# Mutations in an antibody Fv modelled against H-NS

The target was the DNA-binding protein H-NS from Alphaproteobacteria.

Target sequence: MNLDKMNKAELLELQKKVGAAVKNYDDRIRAEAQNKLEAMAKEMGFSLADFTGGKKGKATSAAPKYVHPENPGKTWSGRGRQPQWFKDAIDSGKKPEDLAI

Starting Fv, numbered sequentially along each chain: VH: QVQLQESGPGLVKPSQTLSLTCTVSGYPVANGHFWNWIRQHPGKGLEWIGYILKTGSTTYNPSLKSRVTISRDTSKNQFSLKLSSVTAADTAVYYCARLVPPEAYWGQGTLVTVSS VL: DVVMTQSPLSLPVTLGQPASISCRSSQSLLDEDGNIGLEWFQQRPGQSPRLLIYGASNRASGVPDRFSGSGSGTDFTLKISRVEAEDVGVYYCYQLLLKPFTFGQGTKLEIK

Predicted starting complex, target first:
């Protein structure tokens, strides 16, 4: 890519695209790595969850048990690291039952 | 065994208010969050209208926000949609739904036609 | 608004052959806790949508194992390993992480 051969409009569009890519870089690389690892595990007859240390080698990913009070896309199985939204809800006086799906 | 069923008029005149009710069975509306309205335009895709939480708090699609009211009647185990100042562009199949992974419960859908 | 772009929009498939549907989001659907706010719905002719996949890769209850989902971030795929006659319908990706929640345009799967 030769930046000195691009006009100003092309340079500004490139800057915008690079900025977006930088903002999402870690997510994109994490997603790519996860996809590759999942594909490798599946080819060998496993799921990635079989390797990530589920108690007693749980055969499947744990189903969602709790949901963020204002966002249905944010769930938690009740296992592993407790999400900040769950901690915040408990700290505000809510009970785990109030967050159950 | 959670079941949702839409009811309301199938024909609404332009400039009037579209009013639909979702009757829920097998689960108390007062106990759950994320009671949604979603619509599907003829020959087009699906559009999220908004939801109501068990607290009564609502969130609406900004494209419709000024015309939409979602409410609930916990004594009848229902939640409702009102869409004001309708035009032909509001003709769609309207669905009520509870959408929280790992599950999704949809009503059967009801066609609402806006025509003079 | 998060734009959800499906490809292809029309997908004729021979019975017993695999099918693959792509969905791309204009913003990442992966949150800080590892949630992926991406779902796949199937809508058979004349029916309400049915949840197939949640969290990009988890099959919903009662969904046959020939359906699988993959992806994270902004690039997602639904696969059907062997298409059956009952799979005819429109498939939608749906994001429920960033308000307003949005659907893809739909992919119409047909048997040729």
């Amino acid at each position: 890519m030769n930046l000195d051969k691009m006009n100003k409009a092309e340079l500004l569009e490139l800057q915008k695209k690079v900025g977006a890519a930088v903002k999402n870089y870690d997510d994109r690389i994490r997603a790519e790595a996860q996809n590759k690892l999942e594909a490798m595990a599946k080819e060998m007859g496993f799921s990635l969850a079989d390797f990530t240390g589920g108690k007693k080698g749980k055969a499947t990913s744990a189903a969602p048990k709790y949901v963020h009070p204002e966002n249905p896309g944010k769930t938690w199985s009740g296992r592993g690291r407790q999400p900040q939204w769950f901690k915040d809800a408990i700290d505000s006086g809510k009970k785990p039952e109030d967050l159950a799906i | 065994q959670v079941q949702l069923q839409e009811s309301g008029p199938g024909l609404v005149k332009p400039s009037q208010t579209l009013s639909l009710t979702c009757t829920v069975s097998g689960y108390p509306v007062a106990n759950g969050h994320f009671w949604n309205w979603i619509r599907q335009h003829p020959g087009k895709g699906l559009e999220w209208i908004g939801y109501i939480l068990k607290t009564g708090s609502t969130t609406y699609n900004p494209s419709l926000k000024s015309r939409v009211t979602i409410s609930r009647d916990t004594s009848k185990n229902q939640f409702s949609l009102k869409l004001s100042s309708v035009t032909a562009a509001d003709t769609a199949v309207y669905y009520c739904a509870r959408l929280v992974p790992p599950e999704a419960y949809w009503g059967q859908g009801t066609l609402v036609t806006v025509s003079s | 608004d998060v734009v959800m772009t499906q490809s292809p929009l029309s997908l004729p498939v021979t019975l017993g052959q695999p099918a693959s549907i792509s969905c791309r989001s204009s913003q990442s659907l992966l949150d800080e806790d590892g949630n992926i706010g991406l779902e796949w719905f199937q809508q058979r002719p004349g029916q309400s949508p049915r949840l197939l996949i949640y969290g990009a890769s988890n099959r919903a209850s009662g969904v046959p194992d020939r359906f699988s989902g993959s992806g994270s971030g902004t690039d997602f795929t639904l696969k059907i390993s062997r298409v059956e006659a009952e799979d005819v319908g429109v498939y939608y990706c749906y994001q429920l992480l960033l308000k307003p929640f949005t659907f893809g345009q739909g992919t119409k799967l047909e048997i040729k």

All structures and binding effects were predicted rather than measured, and may be mistaken.

## Step 1: VH F34->W / VL L97->F

VH F34, in CDR-H1, lay against target V67, E70, N71 and P72. VL L97, in CDR-L3, touched target K74 and hydrogen-bonded through its backbone to N71. The double mutant was expected to be a weaker binder than the starting design. Both larger rings gained contact, but VH Y51 lost its hydrogen bond to the target E70 backbone, possibly through crowding.

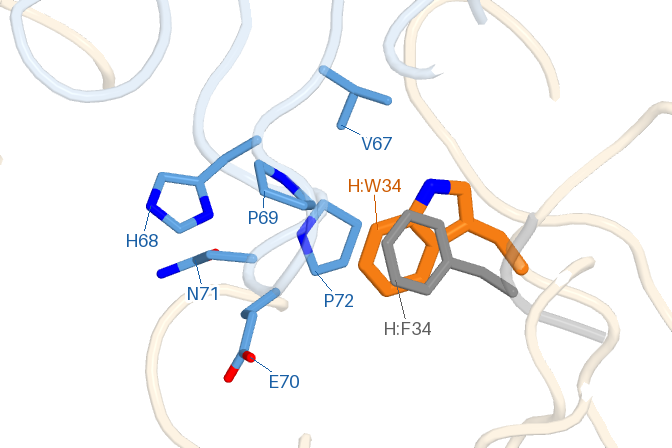
VH F34->W beside target V67 to P72, with the old side chain gray, the new one orange and target residues blue. Each close-up shows one of several predicted models, with close polar atoms joined by dashes; the text goes by what most predictions agree on, which may be fewer bonds.

## Step 2: VH V100->Y / VH P102->M

In CDR-H3, VH V100 touched target V67 and I101, and VH P102 touched target P64 and I101. Predicted binding was about unchanged, so the starting design stayed. The tyrosine kept only I101 and the methionine only P64. New contacts from VH F34 and VH P101 may have offset the losses, which included the salt bridge from VL D31 to target K74.

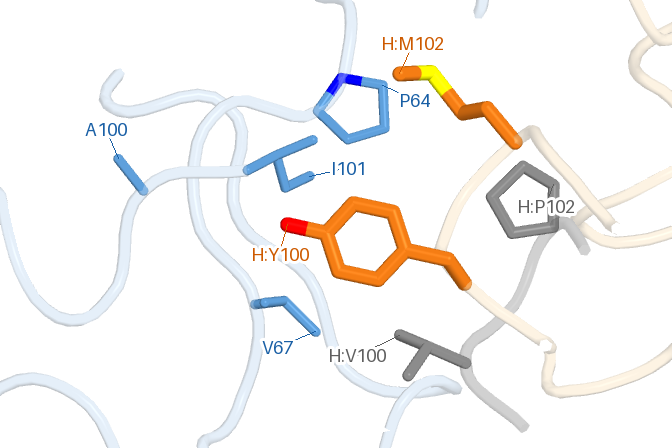
VH V100->Y / VH P102->M with target P64, V67, A100 and I101.

## Step 3: VH L53->W / VL S28->H / VL Y54->W / VL L97->H

VH L53 rested on target E70, framework residue VL Y54 on P64, and VL L97 on K74, while VL S28 made no consistent contact. A weaker binder was expected. The tryptophans met target P69 and P64, but VL H97 only grazed N71, and VL L96 lost its backbone hydrogen bond to target G73. Loosening of CDR-L3 was one plausible cause.

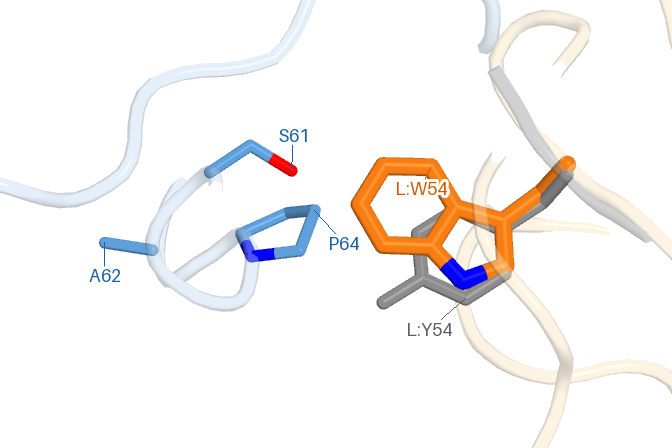
VL Y54->W with target S61, A62 and P64.

## Step 4: VH F34->Y / VH K54->Y / VH P102->V / VL E32->D

VH F34 and VH P102 had the contacts already described, VH K54 grazed target D98, and VL E32 formed a salt bridge with target K74. This variant was expected to be a weaker binder. VH Y34 hydrogen-bonded to the target backbone, but the pose shifted, VH V102 missed target I101, and the salt bridge disappeared. The shorter aspartate may have been unable to reach the lysine.

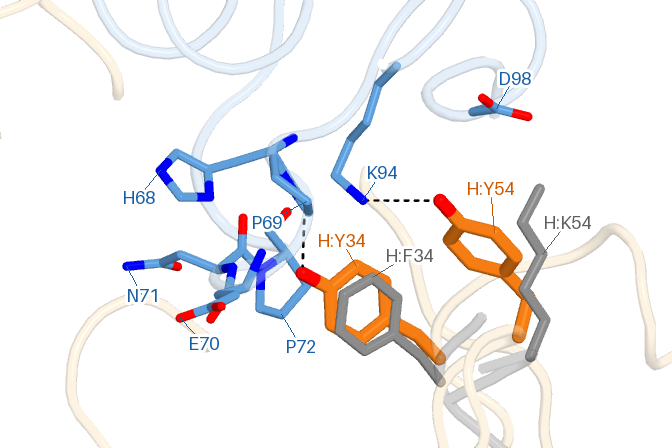
VH F34->Y / VH K54->Y with target H68 to P72, K94 and D98.

## Step 5: VL L97->V

VL L97, which engaged target N71 and K74, was mutated alone. The result was expected to be a weaker binder. Valine barely reached N71, VL L96 lost its hydrogen bond to target G73, and VL N35 no longer lay against K74. A short, beta-branched side chain apparently supported this backbone pairing less well than leucine.

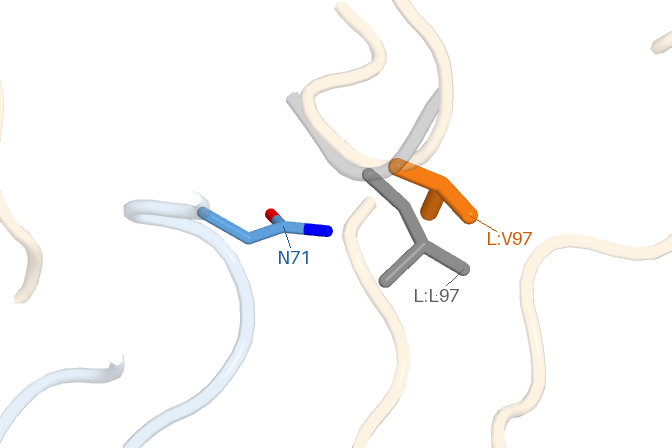
VL L97->V beside target N71.

## Step 6: VH R98->Y

VH R98, at the base of CDR-H3, only brushed target I101. The mutant was expected to be a stronger binder and became the working design. Tyrosine made no consistent target contact, but VH H33 now lay against target V67 and L99 and hydrogen-bonded to the A100 backbone. The benefit was probably indirect, with the neutral ring helping to seat CDR-H1.

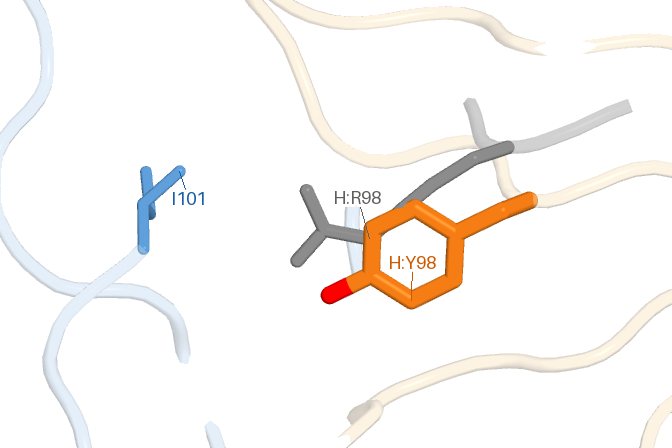
VH R98->Y near target I101.

## Step 7: VH N31->S

VH N31, in CDR-H1, had no lasting contact with the target. The mutant was expected to be neither a stronger nor a weaker binder and was not kept. Serine also stayed clear of the target, and the loss of a hydrogen bond from VL N35 to target T75 had no evident cost.

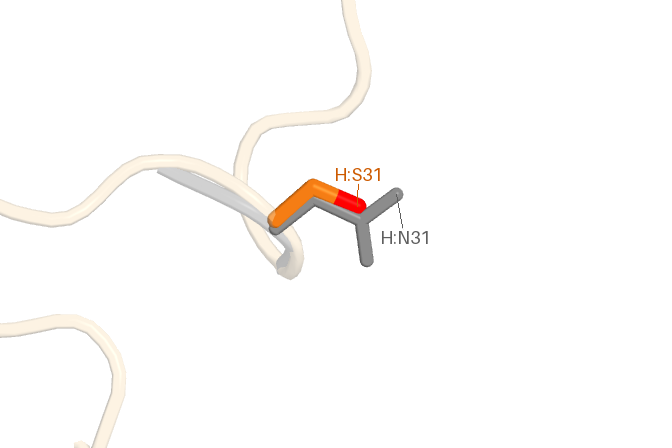
VH N31->S, with no target residue close enough to be drawn.

## Step 8: VH E103->F / VL F101->H

VH E103 grazed target I101, and VL F101 rested on target P72. Together the mutations were expected to give a stronger binder, and both entered the working design. VH F103 settled against I101, VL H101 kept P72, and VH Y51 and VL L97 gained contact with target P72 and G73, respectively. A nonpolar ring plausibly suited the isoleucine better than a carboxylate did, although neither mutation was tested alone.

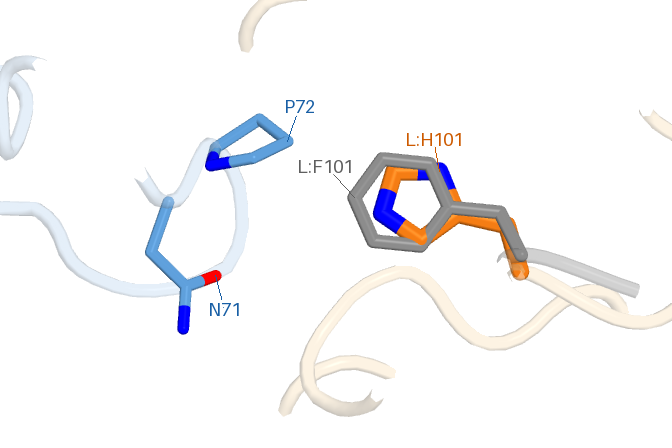
VL F101->H with target N71 and P72.

## Step 9: VH F34->Y / VH V100->I / VL N35->G / VL N58->D

VH F34 now covered target V67 and P69 to P72, and VH V100 touched V67 and I101. VL N35 touched target K74 and hydrogen-bonded to T75, whereas VL N58 had no consistent partner. The combination was expected to be a weaker binder than the working design. As in step 4, VH Y34 formed hydrogen bonds to the target backbone and the pose shifted. Glycine gave up the asparagine's contacts and VL D31 lost its salt bridge to target K74, losses that may have outweighed the new bonds.

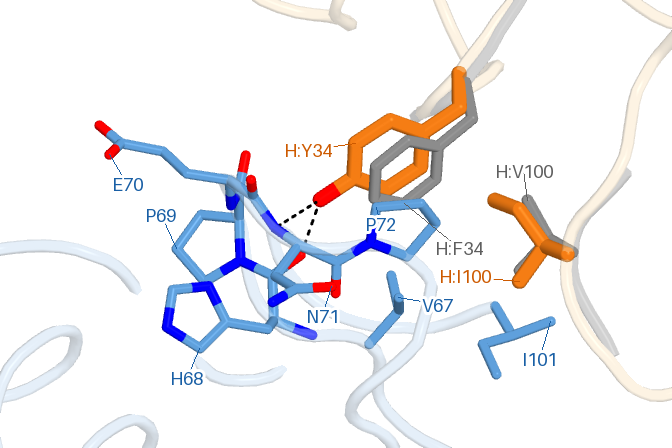
VH F34->Y / VH V100->I with target V67 to P72 and I101.

## Step 10: VH Y51->R / VL G34->N

VH Y51, in CDR-H2, hydrogen-bonded to the target E70 backbone and touched P72, while VL G34 skimmed target G57 and K58. The pair was expected to make a weaker binder. Arginine kept the hydrogen bond but not the proline contact, VL N34 found no partner, and VL K99 lost its bond to the E70 backbone. Either mutation could have been responsible.

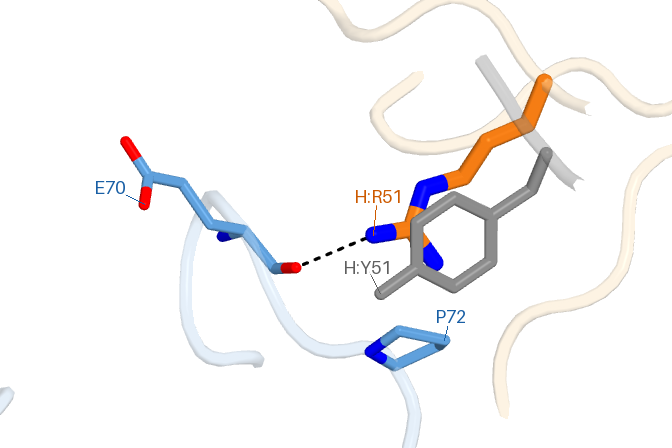
VH Y51->R with target E70 and P72.

## Step 11: VH F34->M / VL G34->D

VH F34 spanned target V67 and P69 to P72, and VL G34 lay at the edge of the interface. This variant was expected to be a much weaker binder. Methionine retained only P72, the pose shifted, and VH Y51 and VH V100 lost contacts, although VL D34 formed a salt bridge with target R30. A flexible chain was probably a poor substitute for the flat ring.

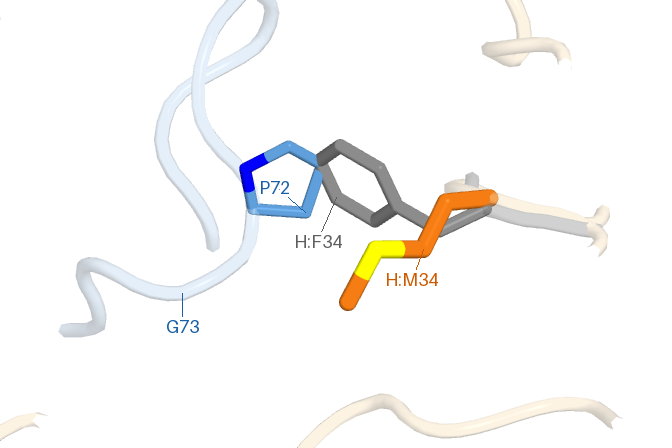
VH F34->M with target P72 and G73.

## Step 12: VH Y51->L / VL Y54->M

VH Y51 engaged target E70 and P72, and VL Y54 rested on target P64. Replacing both was expected to yield a weaker binder. Neither new side chain held a target contact and nothing was gained elsewhere, which suggested an uncompensated loss of interface.

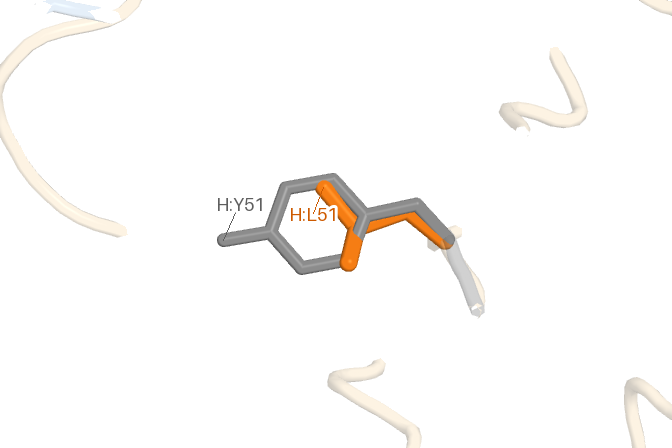
VH Y51->L, with no target residue near enough to be shown.

## Step 13: VL L96->F

VL L96 lay against target P72 and G73 and shared a backbone hydrogen bond with G73. The mutant was expected to be a weaker binder. Phenylalanine touched the same residues but lost the bond, perhaps because its bulk held the backbones apart.

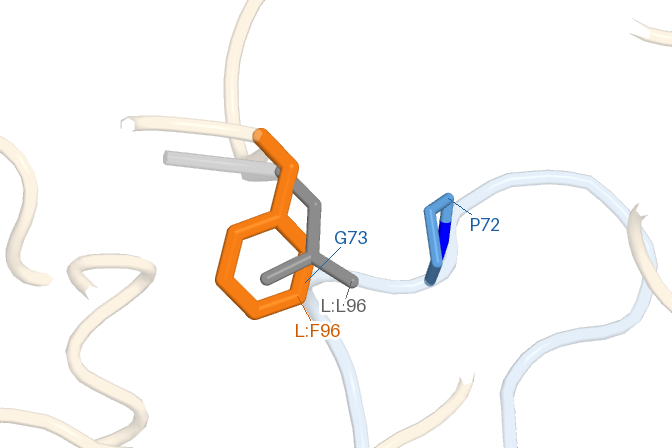
VL L96->F with target P72 and G73.

## Step 14: VH V100->I / VL D33->A / VL G34->D / VL N58->L

VH V100 touched target V67 and I101, VL D33 touched P83, VL G34 skimmed G57 and K58, and VL N58 had no regular partner. A weaker binder was expected from this set. The isoleucine and alanine preserved the earlier contacts, and the leucine reached target T60. However, VL D31 and VL N35 both let go of target K74, suggesting that CDR-L1 had been disturbed.

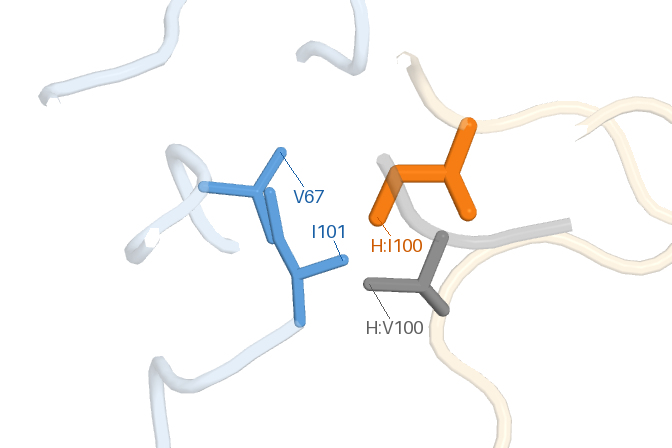
VH V100->I with target V67 and I101.

## Step 15: VH P28->S / VH Y51->L / VH L53->A / VL I36->Q

VH Y51 engaged target E70 and P72, VH L53 rested on E70, VL I36 grazed target G57, and VH P28 made no consistent contact. The variant was expected to be a stronger binder and became the working design. None of the new side chains made firm contact, but VH T55 and VH S57 now hydrogen-bonded to target E70. Smaller neighbours may have let these hydroxyls approach the glutamate. This compensation was absent when VH Y51->L appeared in step 12, and no single mutation could be credited.

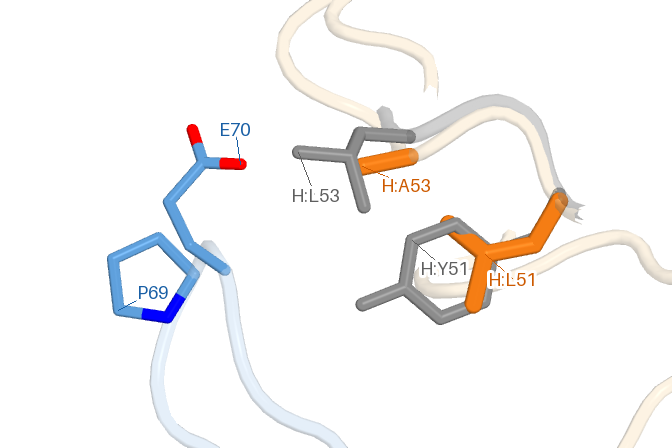
VH L53->A / VH Y51->L with target P69 and E70.

## The final design and the target's preferences

The best design combined the mutations of steps 6, 8 and 15 and was expected to be a much stronger binder than the starting Fv.

Final Fv: VH: QVQLQESGPGLVKPSQTLSLTCTVSGYSVANGHFWNWIRQHPGKGLEWIGLIAKTGSTTYNPSLKSRVTISRDTSKNQFSLKLSSVTAADTAVYYCAYLVPPFAYWGQGTLVTVSS VL: DVVMTQSPLSLPVTLGQPASISCRSSQSLLDEDGNQGLEWFQQRPGQSPRLLIYGASNRASGVPDRFSGSGSGTDFTLKISRVEAEDVGVYYCYQLLLKPHTFGQGTKLEIK

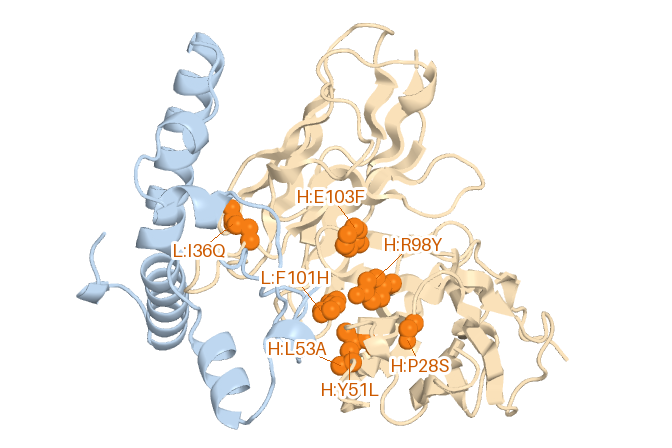
The final complex, with the target pale blue, the binder pale orange and side chains differing from the start as orange spheres.

The predictions favored a close fit along the target loop from V67 to T75. Phenylalanine at VH 34 covered V67 and P69 to P72, and the hydroxyls of VH T55 and VH S57 met E70. Leucines at VL 96 and VL 97 supported backbone hydrogen bonds to G73 and N71, with VL H101 against P72. Target K74 was held by the acidic VL D31 and VL E32, while VL N35 bonded to T75.

Around this loop, the models favored nonpolar contact from VH V100 and VH F103 to target I101, and from VH P102 and VL Y54 to target P64. Tyrosine at VH 98 appeared to help VH H33 reach target L99 and A100.

Predicted binding argued against phenylalanine at VL 96 and valine at VL 97. Every variant replacing VH F34 or VL G34 was also predicted to be weaker, though each carried other mutations. Added bulk or new hydrogen bonds were generally not favored when they came with a shifted pose or a looser hold on target G73 and K74.